# Mutations in a minibinder against a serine/threonine protein phosphatase

The target was a serine/threonine protein phosphatase.

Target sequence: MPPESWIEHRRPGDRERLGWIRPDGDGFVAHDALGREATGTVDWLTAEEALEERGLHWLADLYQLDLPDGTRERVRIVEVTPERVVVKVDDFGAVDVVTASYVLPFPAPDTLRPFEGDASTFEGGLLPA

Starting binder sequence: SLIERIFSDIKILNQFNAAFQKYLRMYESGKASDEDIEDMIIKLIKLLEYFREELEKEIKKEQ

Computed backbone of the complex, before any changes:
């Protein structure tokens, strides 16, 4: 759950939750939809504008998850709530394959990062043909 | 200190006043809804609760 000092921010119009804004010193810090810091300490309007500019489309990107054993999984985000983030190992388009899921805390941990490799390759796994 | 806490809260409220005026202009132009204005009021309420909590902590430190 986000701390009580985090103030929810929704996009005007469609009212999608874009993240949170929290007081910090004489200003505010924006937190994105995964609960991660999106700005430094800025004024309120700047924090709102940062979240609105980022939107939500980036949640559909491909990610990598570092596991405790030192391997990396290529994952997609399938659920984001103020209680948890759920990711699923990418199935490479295989419709009927069940792949592993991981339940992560909210805010999302630093082990979940945007995928940096070629989408057709994966550092910790087999390349698709 | 208590005094530093209060000055910080005033600076924050001044920033929020500017945001509220922006949303009122958006409302008048049809770019924001009644719900968007209500959201600004809810944000202000949460901010005031934050100020109250931080003030209580500061008072306890000075006891």
């Amino acid at each position: 759950m986000p701390p009580e000092s985090w103030i929810e921010h929704r996009r005007p119009g469609d009212r999608e939750r874009l993240g949170w804004i929290r007081p910090d010193g004489d200003g505010f810090v924006a937190h994105d939809a995964l609960g991660r810091e999106a700005t430094g300490t800025v004024d309120w309007l700047t924090a709102e504008e940062a979240l609105e500019e980022r939107g939500l489309h980036w949640l559909a990107d491909l990610y990598q998850l570092d596991l405790p054993d030192g391997t990396r999984e290529r994952v997609r985000i399938v659920e984001v709530t103020p209680e948890r983030v759920v990711v699923k190992v990418d199935d490479f388009g295989a419709v009927d394959v069940v792949t592993a899921s991981y339940v992560l805390p909210f805010p999302a941990p630093d082990t979940l990062r945007p995928f940096e490799g070629d989408a057709s390759t994966f550092e910790g796994g087999l390349l698709p043909a | 200190s208590l005094i530093e806490r209060i000055f910080s809260d005033i600076k924050i409220l001044n920033q929020f006043n500017a945001a509220f005026q922006k949303y009122l202009r958006m409302y008048e132009s049809g770019k924001a809804s009644d719900e968007d204005i209500e959201d600004m009021i809810i944000k202000l309420i949460k901010l005031l609760e934050y100020f109250r909590e931080e003030l209580e902590k500061e008072i306890k430190k000075e006891q």

None of these binders was made or assayed; all structures and outcomes were computed.

## 1. Ile3Lys

Ile3Lys was predicted to be neutral for binding. Neither side chain at this position in the binder's first helix kept a lasting contact with the target, which probably explained the tolerance. Binder Lys22 gained a salt bridge to target Glu48, but the starting design remained the running best.

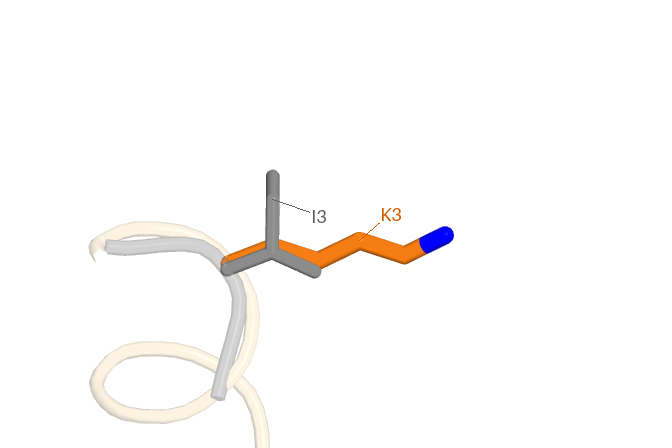
Ile3Lys, with the old side chain gray and the new one orange; target residues, otherwise blue, were too distant to draw. Dashes in these pictures mark polar contacts in a single prediction; the discussion ignores those that don't recur across predictions.

## 2. Asp39Ala/Lys43Arg

The Asp39Ala/Lys43Arg candidate was expected to bind more weakly than the running best and was dropped. On the binder's second helix, Arg43 reproduced the lysine's contacts with target Ile7, His9, Trp44 and Glu48. Ala39, however, lost the salt bridge to target Arg15, and binder Glu35 lost its backbone hydrogen bond to that residue. Weaker pairing with Arg15 was the likelier cause, although the mutations were not separated.

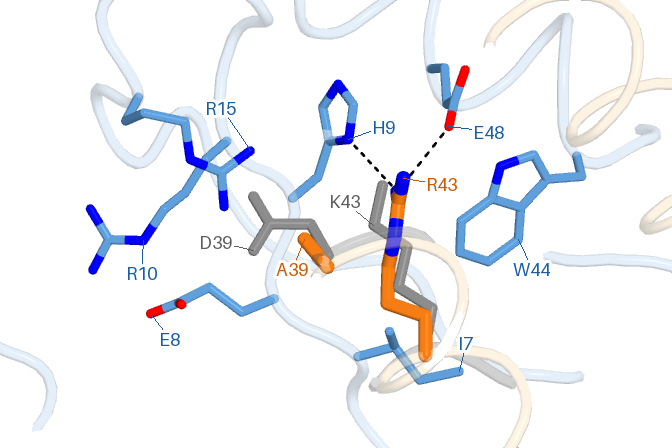
Asp39Ala/Lys43Arg with target Ile7, His9, Arg15, Trp44 and Glu48.

## 3. Gln15Arg/Tyr23Glu

Following Gln15Arg/Tyr23Glu, predicted binding was worse than for the running best, which was retained. On the first helix, binder Gln15 had hydrogen-bonded to the backbone of target Asp26 and Trp44 and rested against Phe28 and Asp43; arginine reached only Asp26 and Asp43. Binder Glu23 lost the tyrosine's contacts with target Pro12 and Glu48, perhaps repelled by the latter. Binder Ser8 and Glu35 also lost hydrogen bonds, and either mutation could have been responsible.

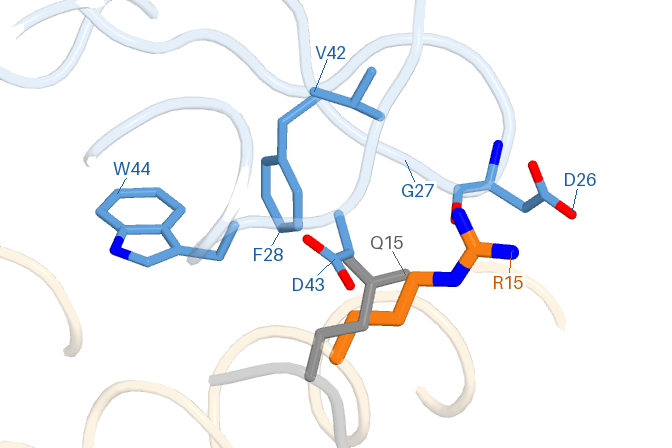
Gln15Arg with target Asp26, Phe28, Asp43 and Trp44.

## 4. Glu35Val/Lys46Ile

For Glu35Val/Lys46Ile, the computed effect on binding was neutral, leaving the running best unchanged. On the second helix, binder Val35 still touched target Arg15, without the backbone hydrogen bond, and Ile46 sat more fully against target Ile7. Added nonpolar contact may have offset polar losses, including the salt bridge from binder Lys43 to target Glu48.

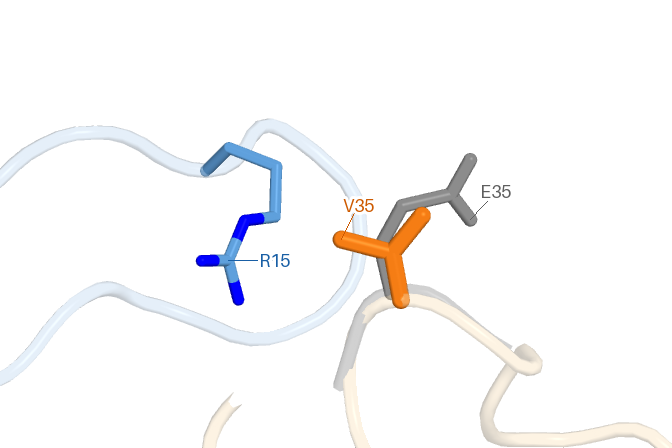
Glu35Val with target Arg15.

## 5. Lys22Met/Tyr23Arg

The Lys22Met/Tyr23Arg candidate was expected to bind more tightly and became the running best. Binder Met22 lay against target Leu45 as the lysine had, offering that nonpolar residue an uncharged partner. Binder Arg23 formed a salt bridge with target Glu48, replacing the tyrosine's hydrogen bond and packing. Either change could have outweighed the contacts lost by binder Glu35 and Asp36 with target Arg15 and Pro12.

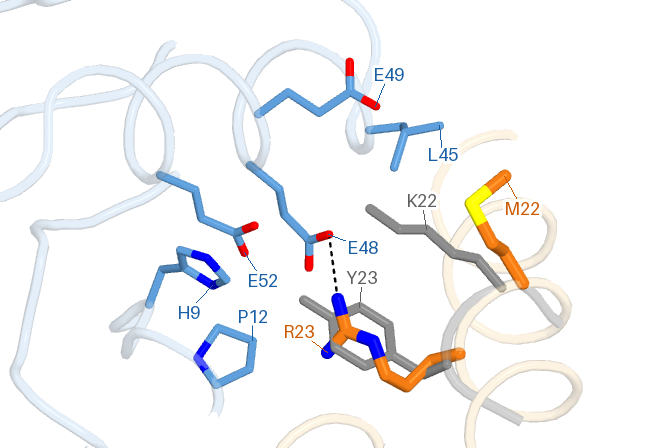
Lys22Met/Tyr23Arg with target Pro12, Leu45 and Glu48.

## 6. Ile12Gln

After Ile12Gln, the target was predicted to be bound better, and the mutation was carried forward. Binder Ile12, on the first helix, had rested against target Pro23, Asp26, Gly27 and Phe28. Glutamine gave up Pro23 but added hydrogen bonds to the backbone of target Gly25 and Gly27. Its amide plausibly suited the polar backbone of this loop.

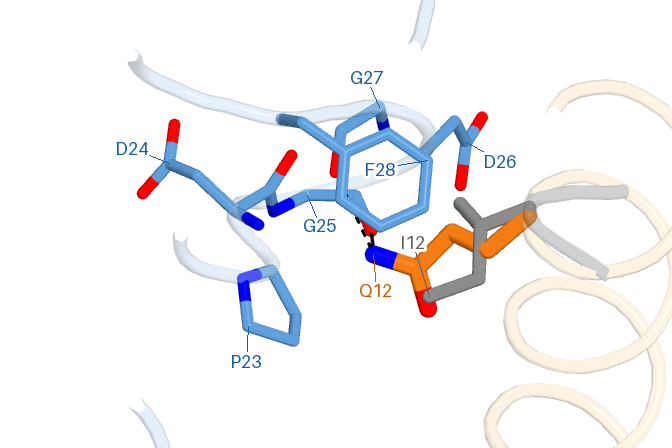
Ile12Gln with target Pro23 through Phe28.

## 7. Lys11Ser

The prediction for Lys11Ser was neutral for binding, and the mutation was not kept. On the first helix, the lysine's salt bridge to target Asp26 gave way to a serine hydrogen bond with that residue's backbone, while binder Ser8 lost its bond to target Gly25. The charge pair therefore appeared dispensable.

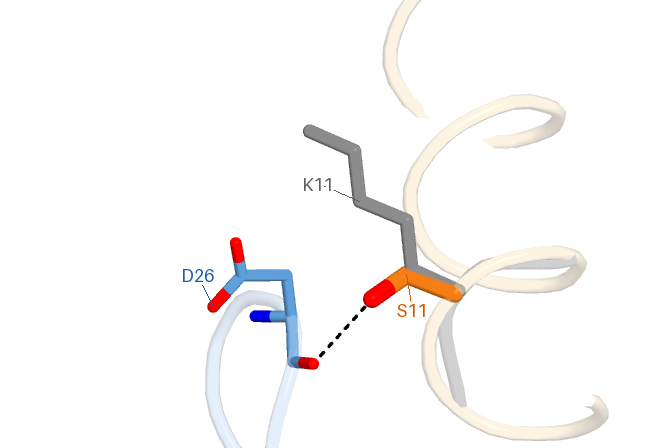
Lys11Ser with target Asp26.

## 8. Leu47Tyr

Compared with the running best, the Leu47Tyr candidate was expected to bind far more weakly and was discarded. Binder Leu47, on the second helix, touched target Ile7 and Phe28, and tyrosine additionally reached Pro23 and Trp44. These wider contacts did not explain the decline. Possibly the rigid ring crowded the nonpolar patch or buried its hydroxyl without a partner.

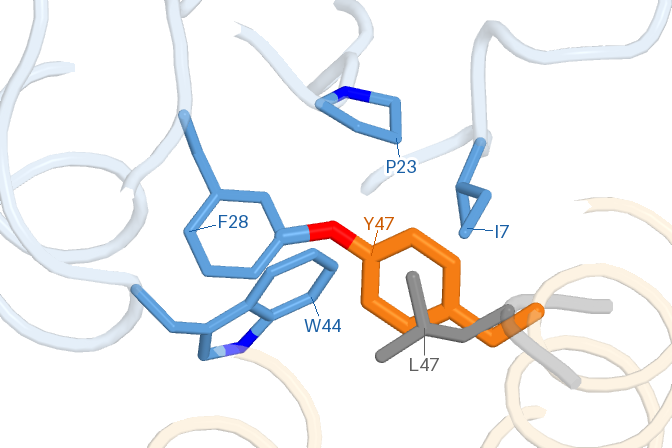
Leu47Tyr with target Ile7, Pro23, Phe28 and Trp44.

## 9. Leu24Ile/Lys43Ala

Following Leu24Ile/Lys43Ala, predicted binding improved, giving a new running best. Binder position 24 had no persistent target contact before or after. Binder Ala43 only grazed target Ile7, whereas lysine had packed against Ile7 and Trp44, hydrogen-bonded to His9 and paired with Glu48.

Elsewhere, binder Arg23 and Met26 gained contact with target Pro12, and binder Asp36 hydrogen-bonded to the backbone of target Gly13. Removing a long charged side chain may have let the helices settle against this loop, although Ile24 could also have contributed.

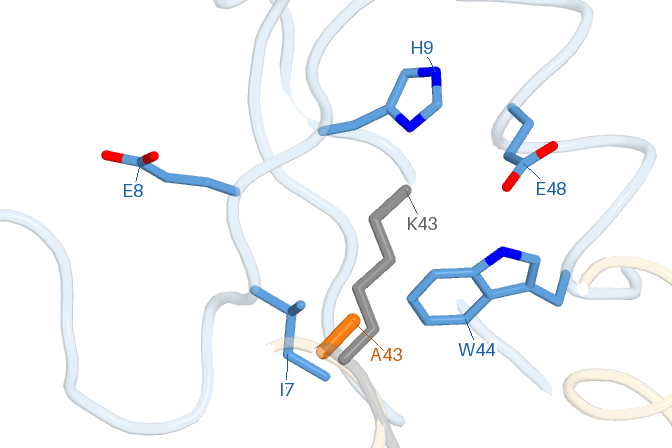
Lys43Ala with target Ile7, His9, Trp44 and Glu48.

## 10. Lys11Ser/Ala43Ser

Lys11Ser/Ala43Ser was computed to be neutral for binding and was not adopted. Binder Ser11 only brushed target Asp26, again suggesting that the salt bridge mattered little. Binder Ser43, like alanine, made only glancing contact, here with target Ile7 and Glu8.

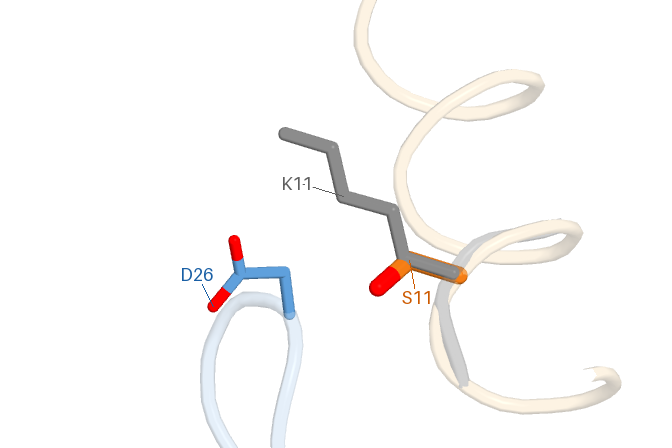
Lys11Ser with target Asp26.

## 11. Asp39Glu/Leu47Met

The Asp39Glu/Leu47Met candidate was expected to bind more weakly, so the running best stood. Binder Glu39 preserved the salt bridge to target Arg15 but came near the like charge of target Glu8. Binder Met47 kept the contacts with target Ile7 and Phe28 and added Trp44. Charge repulsion, a poorer fit of the flexible methionine, or both could have caused the decline.

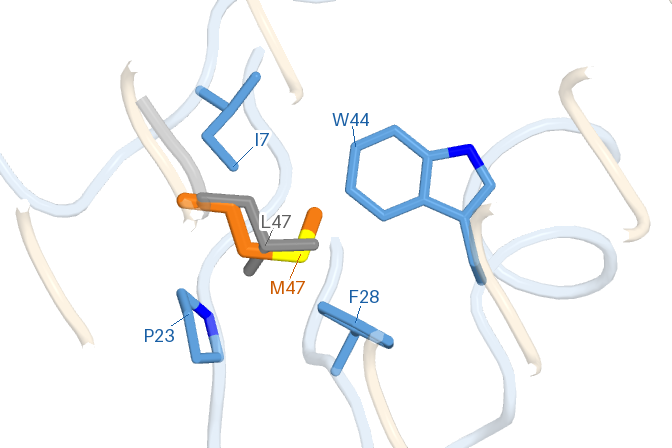
Leu47Met with target Ile7, Pro23, Phe28 and Trp44.

## 12. Gln12Leu

After Gln12Leu, the target was predicted to be bound about as well as by the running best, which kept glutamine. Leucine lay against target Asp26, Gly27 and Phe28 without the hydrogen bonds to the loop backbone. Those bonds were apparently not essential in this background, and glutamine's earlier advantage may partly have reflected removal of the beta-branched isoleucine.

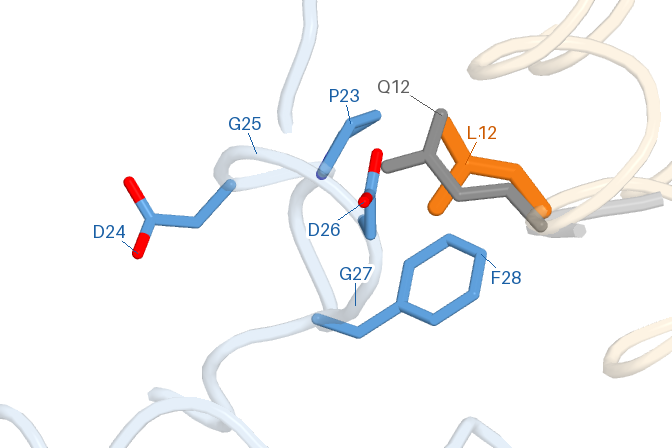
Gln12Leu with target Pro23 through Phe28.

## 13. Ala19Leu

Ala19Leu was predicted to be strongly destabilizing for binding and was rejected. Binder Ala19, on the first helix, sat against target Trp44. Leucine also reached target Glu48, while binder Met26 lost contact with target Pro12. The larger side chain may have wedged apart surfaces that a methyl group allowed to meet.

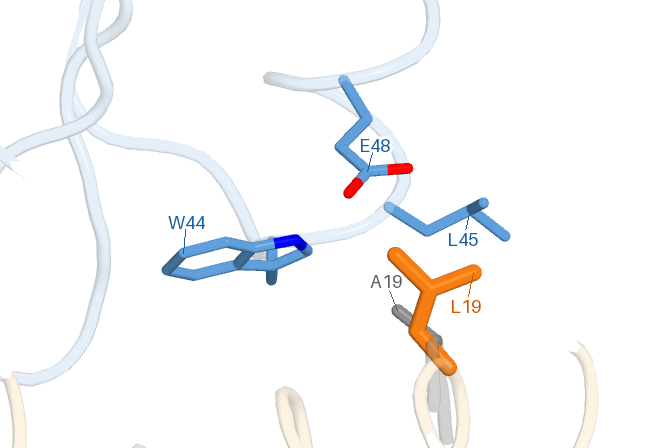
Ala19Leu with target Trp44, Leu45 and Glu48.

## 14. Phe16Trp/Met40Lys

The Phe16Trp/Met40Lys candidate was expected to bind about as tightly as the running best and did not replace it. Binder Trp16, on the first helix, preserved the aromatic contact with target Trp44. On the second, Lys40 formed a salt bridge with target Glu48, which methionine had scarcely reached. Binder Ala19 shifted from target Trp44 to Leu45, so gains and losses may have cancelled.

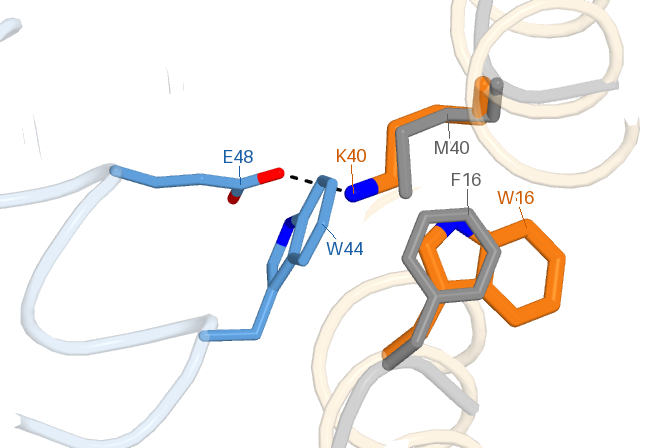
Phe16Trp/Met40Lys with target Trp44 and Glu48.

## 15. Phe16Ile/Lys46Arg

Following Phe16Ile/Lys46Arg, modelled binding was worse, and neither mutation was kept. Binder Ile16 still touched target Trp44, and binder Arg46 retained contact with target Ile7 while adding a hydrogen bond to the Glu4 backbone. The contacts offered no clear explanation; loss of the aromatic face against Trp44 was one possibility.

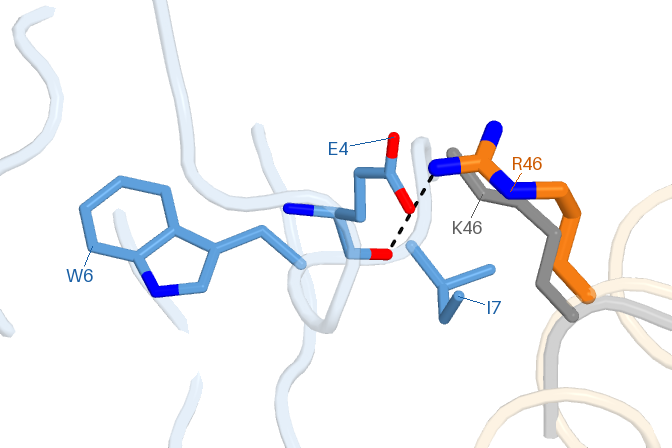
Lys46Arg with target Glu4, Trp6 and Ile7.

## 16. Gln12Met/Leu47Tyr

Gln12Met/Leu47Tyr was computed to be strongly destabilizing for binding and was set aside. Binder Met12 lacked glutamine's hydrogen bonds to target Gly25 and Gly27, and binder Lys11 and Gln15 lost interactions with target Asp26. Binder Tyr47 touched target Pro23 as well as Ile7 and Phe28. The tyrosine was the likelier cause, since alone it had produced a large predicted loss.

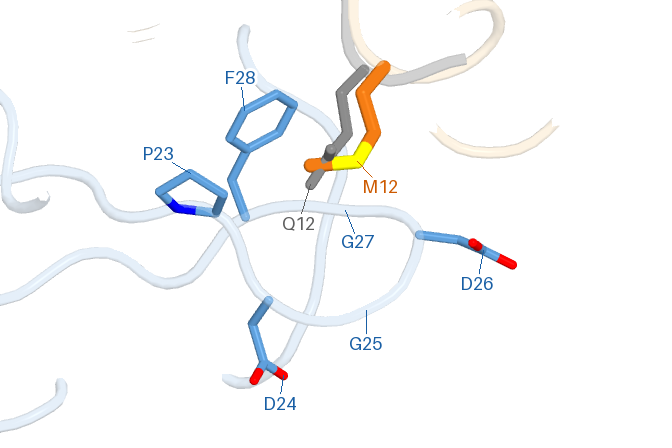
Gln12Met with target Pro23 through Phe28.

## The best design and what the predictions favored

Candidate 9 was the overall best, carrying Ile12Gln/Lys22Met/Tyr23Arg/Leu24Ile/Lys43Ala. It was predicted to bind far better than the starting design, and its interface was modelled with confidence.

Final binder sequence: SLIERIFSDIKQLNQFNAAFQMRIRMYESGKASDEDIEDMIIALIKLLEYFREELEKEIKKEQ

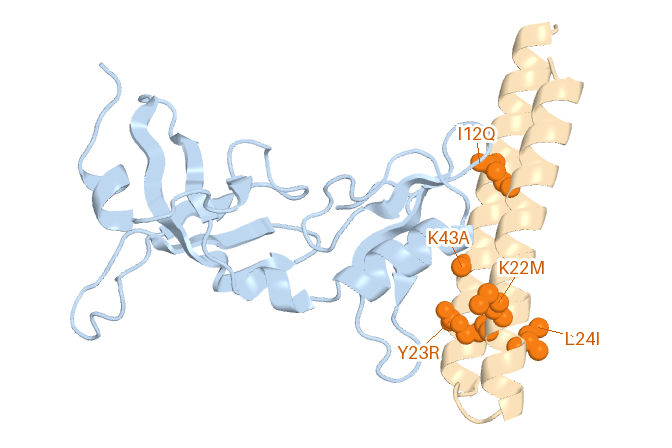
The whole final complex, with the target pale blue, the binder pale orange and side chains that differ from the start as orange spheres.

The predictions favored a close nonpolar fit, with a small Ala19 and probably an aromatic residue at binder position 16 against target Trp44, and binder Leu47 against target Ile7 and Phe28. Along target Gly25 to Phe28, they favored glutamine or leucine at binder position 12 and probably glutamine at 15. Paired mutations supported, less certainly, binder Met22 against target Leu45, Arg23 opposite target Glu48, Asp39 opposite target Arg15, and a small residue at 43.

The clearest things to avoid were leucine at binder position 19 and tyrosine at 47, where added bulk reached more of the target yet sharply weakened predicted binding. Acidic side chains near target Glu8 or Glu48 were also suspect, whereas the salt bridge to target Asp26 appeared optional.